# Mutations at the interface of a minibinder and a Rhizophagus Piwi domain-containing protein

The surface covered by the binder, on a Piwi domain-containing protein from Rhizophagus, comprised a short strand and its adjoining turn, a helix bearing both nonpolar and polar side chains, and a largely polar loop. All structures and binding outcomes described here were predicted computationally, and none was measured in an experiment.

Target sequence: MALLQVDPRQLLYSQCCVKPSFKDGKTVEDTITGLVNGTLSPENIPIMRVCILPDGTMHSLDNRRLYAFKEAINRGGTFKTVTVERSSNLNSLKWKMNNSSSENWSQVVVKFNCRPYRN

Starting 73-residue binder: GITQREAERFLRAQAAKRGLSVRLARLGEFTVVYVRDRRGNTVFPFIDLRKASIRDVERLFLRAVARLRRRAQ

Computed backbone of the complex, before any changes:
């Protein structure tokens, strides 16, 4: 089993943009608020997947969750680490990173209309 | 396909012309191509060398250079 305890602030993104809501309609902002005020535990969020690059850096495949964790900590949430799963889904990582315009994988922009991966 | 040695030789020559450095590293079935400028800006596209031609490697590199130059502005 490839579970790890990591500080979300040390993880990098794999996309330059994230939408402000999850596909179930819940907003990323509501998730952040719940994490900050303790009504939502990090353990209640579906496990975030990460890939480890040859230089030892970790990039998340689940960028909205990473943004929520980072932002919650920044706003005073009391958790320090989260459980993540090391993923071997390198095709997904390649797709996201090769087609992202990001040059700073420590940051992401929140937009309703993230530019999709080129067909 | 192309071997990592062939790709590395080609990429090092291409990078040297432009004052860039290149390092290749394996990641599963992919090769990660780390391209750095003198300021330390880095892009690292992925490629499956087993399925790539030298033209694919060249295109990947030129796209990486464009991304680096955009960041340097």
């Amino acid at each position: 089993m490839a579970l790890l305890q990591v500080d979300p602030r040390q993880l990098l993104y794999s996309q330059c943009c994230v939408k402000p809501s999850f596909k179930d309609g819940k907003t990323v902002e509501d998730t952040i608020t719940g994490l900050v005020n303790g009504t939502l535990s990090p353990e209640n969020i579906p496990i975030m997947r990460v890939c480890i690059l040859p230089d030892g850096t970790m990039h998340s495949l689940d960028n909205r969750r990473l943004y929520a964790f980072k932002e919650a900590i920044n706003r005073g949430g009391t958790f320090k680490t989260v459980t993540v799963e090391r993923s071997s889904n390198l095709n997904s990582l390649k797709w996201k990173m090769n087609n992202s315009s990001s040059e700073n994988w420590s940051q992401v922009v929140v937009k309703f209309n993230c530019r999709p991966y080129r067909n | 396909g192309i071997t990592q040695r062939e790709a590395e030789r080609f990429l090092r020559a291409q990078a040297a012309k432009r004052g860039l450095s290149v390092r290749l590293a394996r990641l599963g079935e992919f090769t990660v191509v780390y391209v750095r400028d003198r300021r330390g800006n880095t892009v690292f596209p992925f490629i499956d060398l087993r399925k790539a031609s030298i033209r694919d490697v060249e295109r990947l590199f030129l796209r990486a250079v464009a991304r680096l130059r955009r960041r340097a502005q």

The binder's three strands lay mainly against the target's turn around P54 and its helix from L90 to N98, while arginines on the binder's second helix reached target N98, S100 and E103. Each variant was made from the parent, meaning the best design up to that point. Mutations always refer to the binder.

## R26E and F30E

Glutamates replaced R26, which grazed target P54 from the first strand, and F30, which rested on target L90, N91 and K94 from the second. The variant came out far behind in the prediction and could not be placed reliably on the target. Losing aromatic packing was a plausible cause, although the mutations were not separated.

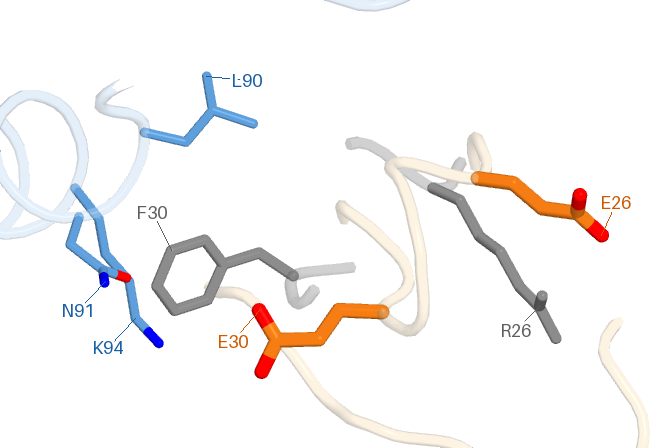
F30E and R26E, with old side chains in gray, new ones in orange and target L90, N91 and K94 in blue. Only one of the repeated predictions is pictured each time, with dashes for its possible hydrogen bonds; the text goes by what most predictions agree on, which may be fewer bonds.

## Y34F and F46Y

Y34F removed a hydroxyl from a ring lying against target D55. F46Y added one to a third-strand residue that contacted target L93 and K94 and made a backbone hydrogen bond to N98. The pair was predicted to be strongly deleterious, leaving no dependable binding geometry. Burying a hydroxyl at position 46 may have been costly, as may losing one at 34.

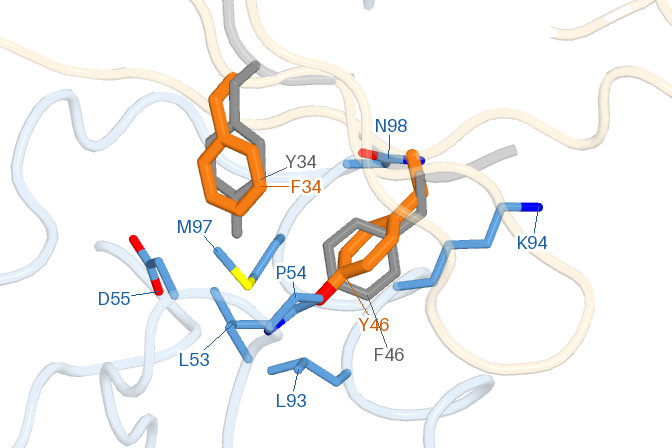
F46Y and Y34F near target D55, L93, K94 and N98.

## R26P, F46L and A64L

This variant altered R26, at the edge of target P54; F46, against target L93 and K94; and A64, a second-helix residue without steady target contact. The modelled interaction got stronger, and all three mutations were carried forward. L46 preserved the packing and backbone hydrogen bond, while the salt bridge to target E103 passed from binder R67 to R71. The contacts did not reveal which mutation helped.

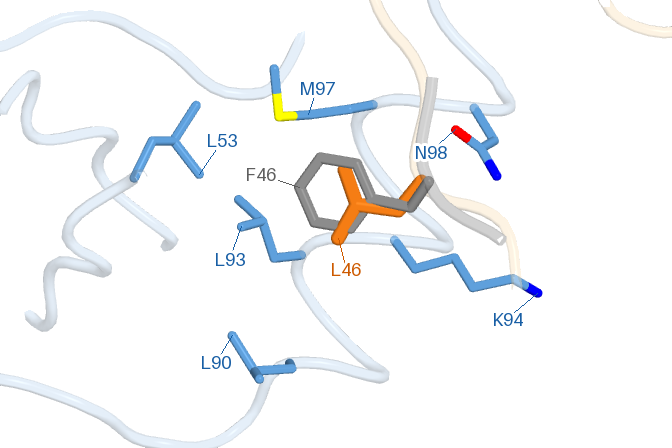
F46L among target L53, L93, K94, M97 and N98.

## L27D, F44S and A66L

In the parent, L27 covered target P54 and L90, F44 met target L53, H59, M97 and W105, and A66 made no lasting contact. Mutating all three brought a large predicted loss and no credible pose. The likeliest explanation was that aspartate and serine stripped hydrophobic cover from two patches at once.

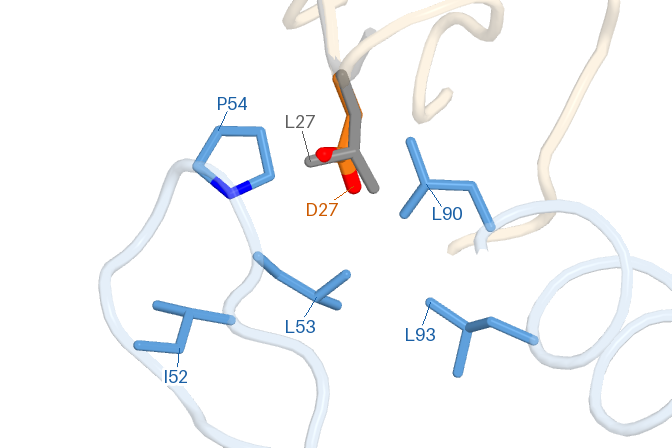
L27D, superimposed on the parent's pose, near target L53, P54 and L90.

## L46H

Histidine replaced the leucine lying against target L93 and K94. This alone was predicted to destabilize the complex severely, and the binder's placement became uncertain. The polar imidazole was probably a poor partner for the target's leucine and the hydrocarbon stem of its lysine.

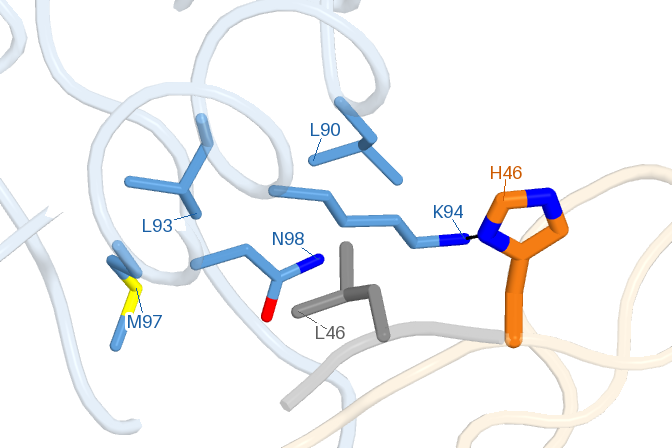
L46H beside target L93, K94, M97 and N98.

## P26M

P26, which only brushed target P54, became methionine. The variant came out behind in the prediction. M26 remained equally peripheral, while binder R67 gained a hydrogen bond to the backbone of target M97 and binder R71 lost its salt bridge to target E103. Proline may have acted indirectly, by restraining the first strand.

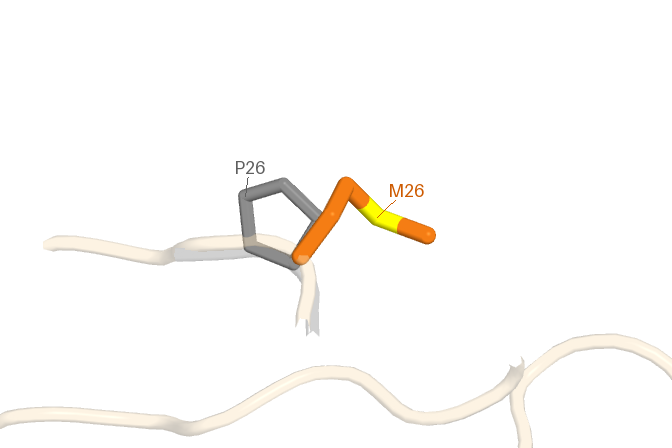
P26M, with no target residue near enough to be drawn.

## R67M

R67, on the second helix, hydrogen-bonded to the backbone of target N98. Exchanging it for methionine made the modelled interaction weaker. M67 settled against target S101, but its side chain could not donate a hydrogen bond, and packing was apparently insufficient compensation on this polar surface.

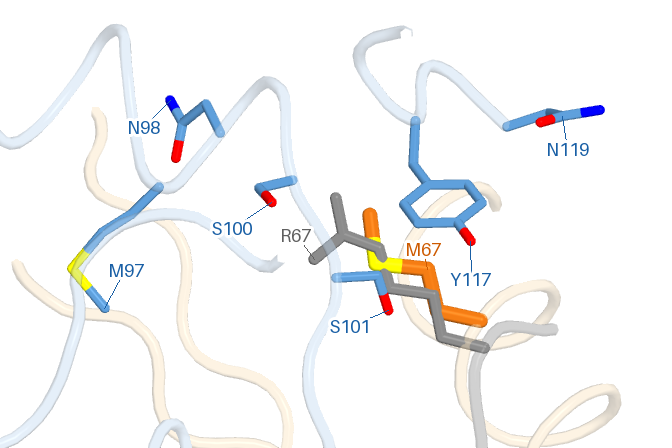
R67M near target N98, S100 and S101.

## P45L

Leucine replaced P45, a third-strand residue that scarcely reached target N98. The result was a large predicted gain, and the variant became the parent. L45 packed against target N98, binder V43 and R67 gained contact with target E103, and R67 bonded to the backbone of target M97, although binder R71 lost its salt bridge. Besides adding surface, leucine restored a backbone NH, which may have allowed a more regular strand.

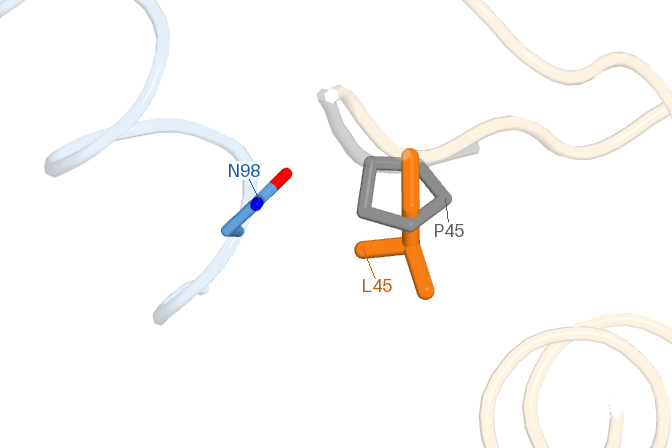
P45L beside target N98.

## P26I, L46K and R67K

Before these mutations, P26 skirted target P54, L46 contacted target K94 and N98, and R67 lay against target E103 while bonding to the backbone of M97, N98 and S100. The combination was predicted to be highly deleterious, with no well-defined complex. Lysine at 46 would have placed a positive charge beside target K94, and at 67 it probably could not reproduce arginine's spread of hydrogen bonds.

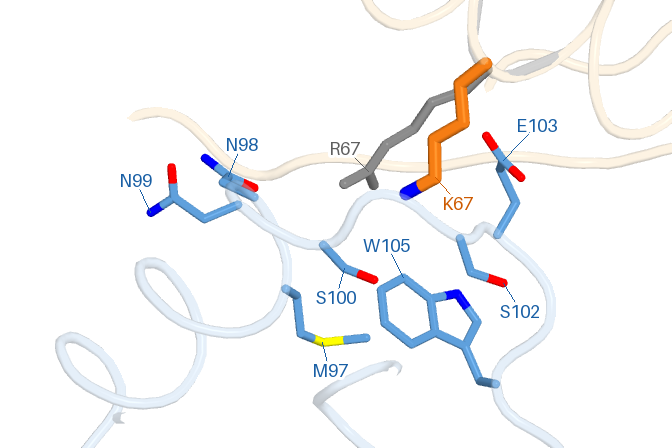
R67K, overlaid on the parent's pose, with target M97, N98, S100 and E103.

## L27S, Y34F and L45T

Small polar residues replaced L27, over target P54 and L90, and L45, on target N98. Phenylalanine replaced Y34, which by now hydrogen-bonded to the backbone of target D55. The modelled interaction became much weaker, and no reliable pose emerged. Both reduced nonpolar packing and the missing hydroxyl could have contributed.

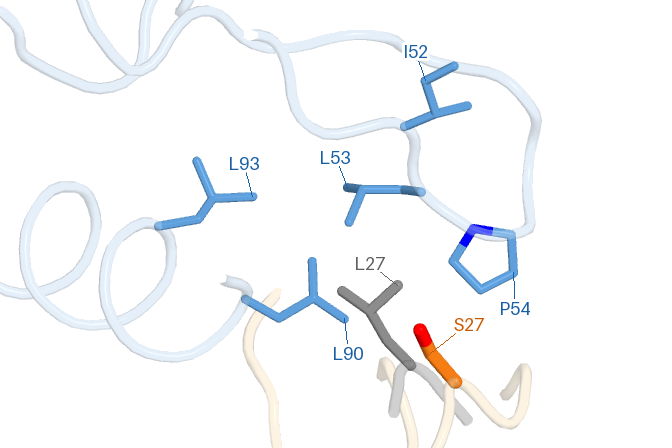
L27S near target L53, P54 and L90.

## A25G, V32E and L45F

A25 and V32, both against target P54, became glycine and glutamate, while L45, on target N98, became phenylalanine. This variant fell far behind in the prediction, without a trustworthy placement. A charge beside the target's proline ring was probably unfavorable, though a looser strand or crowding at position 45 could not be excluded.

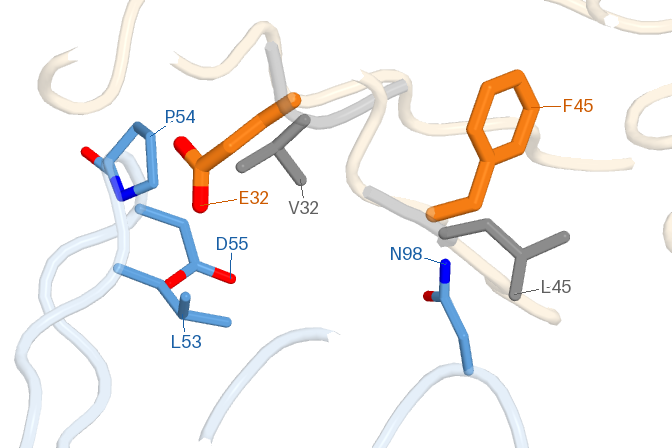
V32E and L45F, laid over the parent's pose, with target L53, P54, D55 and N98.

## R63A

R63A shortened a second-helix arginine that hydrogen-bonded to the backbone of target N98. The predicted loss was large. A63 made no steady contact, and binder V43 and R67 lost their packing on target E103, with R67 also losing its bond to target N98. Binder R71 picked up target N104. These wider changes suggested that R63 helped position the whole helix.

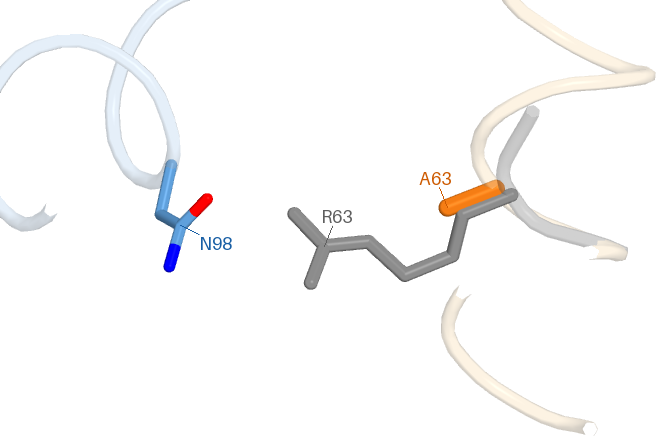
R63A beside target N98.

## F44L and L46F

Two third-strand side chains were swapped: F44, which contacted target L53, M97 and W105, and L46, which lay on target K94 and made a backbone hydrogen bond to N98. The swap was predicted to be beneficial and was retained. L44 kept only target M97, but F46 spanned target L53, L93, K94, M97 and N98 with the backbone bond intact, and binder R63 gained packing on target N119. The ring appeared better used at 46 in this background, although neither mutation was tested alone.

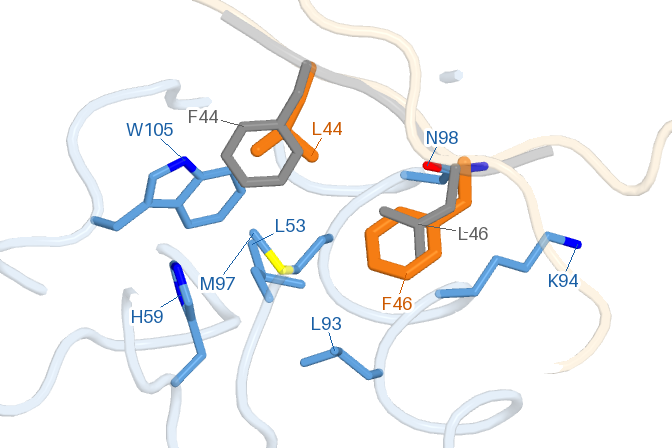
L46F and F44L among target L53, L93, K94, M97 and W105.

## L27P and R71L

Proline replaced L27, over target P54 and L90, and leucine replaced R71, which rested on target E103 and bonded to its backbone. Together they were predicted to destabilize the complex greatly, leaving its geometry unresolved. Proline may have distorted the strand, while a leucine side chain could not maintain the hydrogen bond.

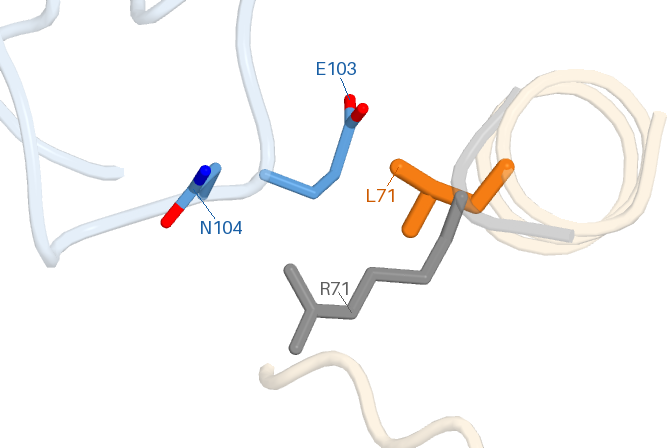
R71L, superimposed on the parent's pose, with target E103 and N104.

## L45V and R63L

Valine replaced L45, on target N98, and leucine replaced R63, which bonded to the backbone of target N98 and N119. The variant came out behind in the prediction. V45 hardly reached target N98, L63 only skimmed target N98, Y117 and N119, and binder F46 lost its packing on target N98. Shorter reach and lost hydrogen bonds were both plausible causes.

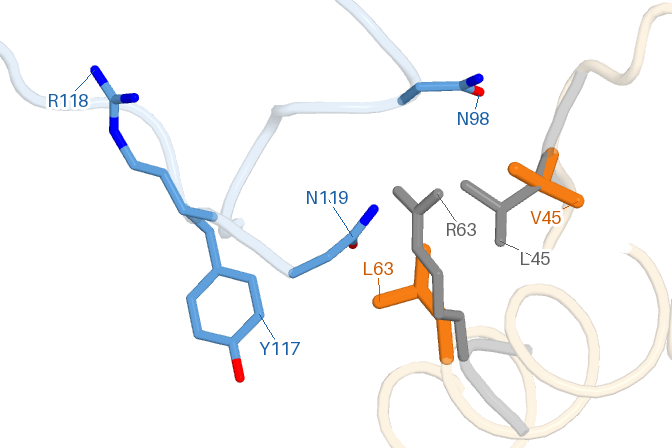
R63L and L45V near target N98, Y117 and N119.

## L27P, E29D and F46G

These mutations affected L27, over target P54 and L90; the loop residue E29, marginally touching target N91; and F46, set against target L53 and the target helix. A large predicted loss followed, with no convincing bound arrangement. Glycine presumably left a gap at the center of the interface, and proline may have compounded it.

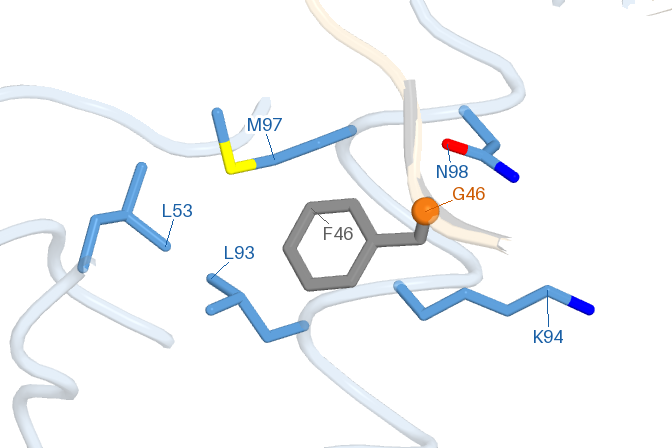
F46G, overlaid on the parent's pose, with target L53, L93, K94, M97 and N98.

## The design carrying R26P, F44L, P45L and A64L

The best design overall came from the F44L and L46F swap, which restored the starting phenylalanine at 46. It came out far ahead of the starting binder in the prediction, with a confidently modelled interface.

Final sequence: GITQREAERFLRAQAAKRGLSVRLAPLGEFTVVYVRDRRGNTVLLFIDLRKASIRDVERLFLRLVARLRRRAQ

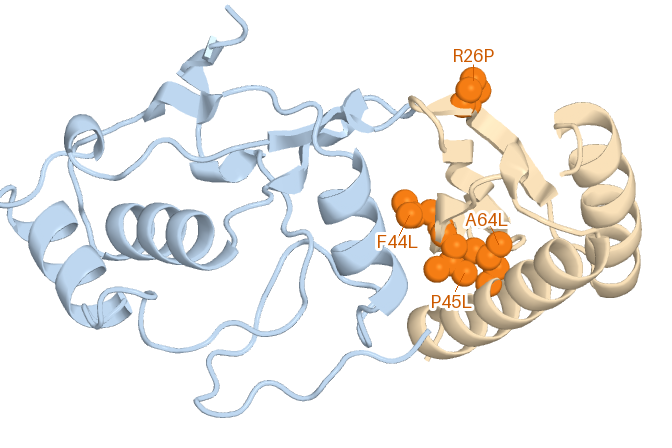
The final complex, with the target in pale blue, the binder in pale orange and side chains differing from the start as orange spheres.

The predictions favored a largely nonpolar sheet face: binder A25, L27 and V32 around target P54, F30 on the target helix, and Y34 offering a hydrogen bond to target D55. On the third strand, the best combination placed leucines at 44 and 45, against target M97 and N98, and phenylalanine at 46, where leucine was also tolerated.

On the second helix, they favored arginines at 63 and 67, able to donate hydrogen bonds to the target backbone around N98, while binder R70 and R71 engaged target E103. They argued against removing the donors at 63 or 67, and against proline at 45, methionine in place of proline at 26, and histidine at 46. Other polar or charged residues, glycine and proline at the sheet's nonpolar contact positions were also disfavored, although that evidence came only from combined mutations.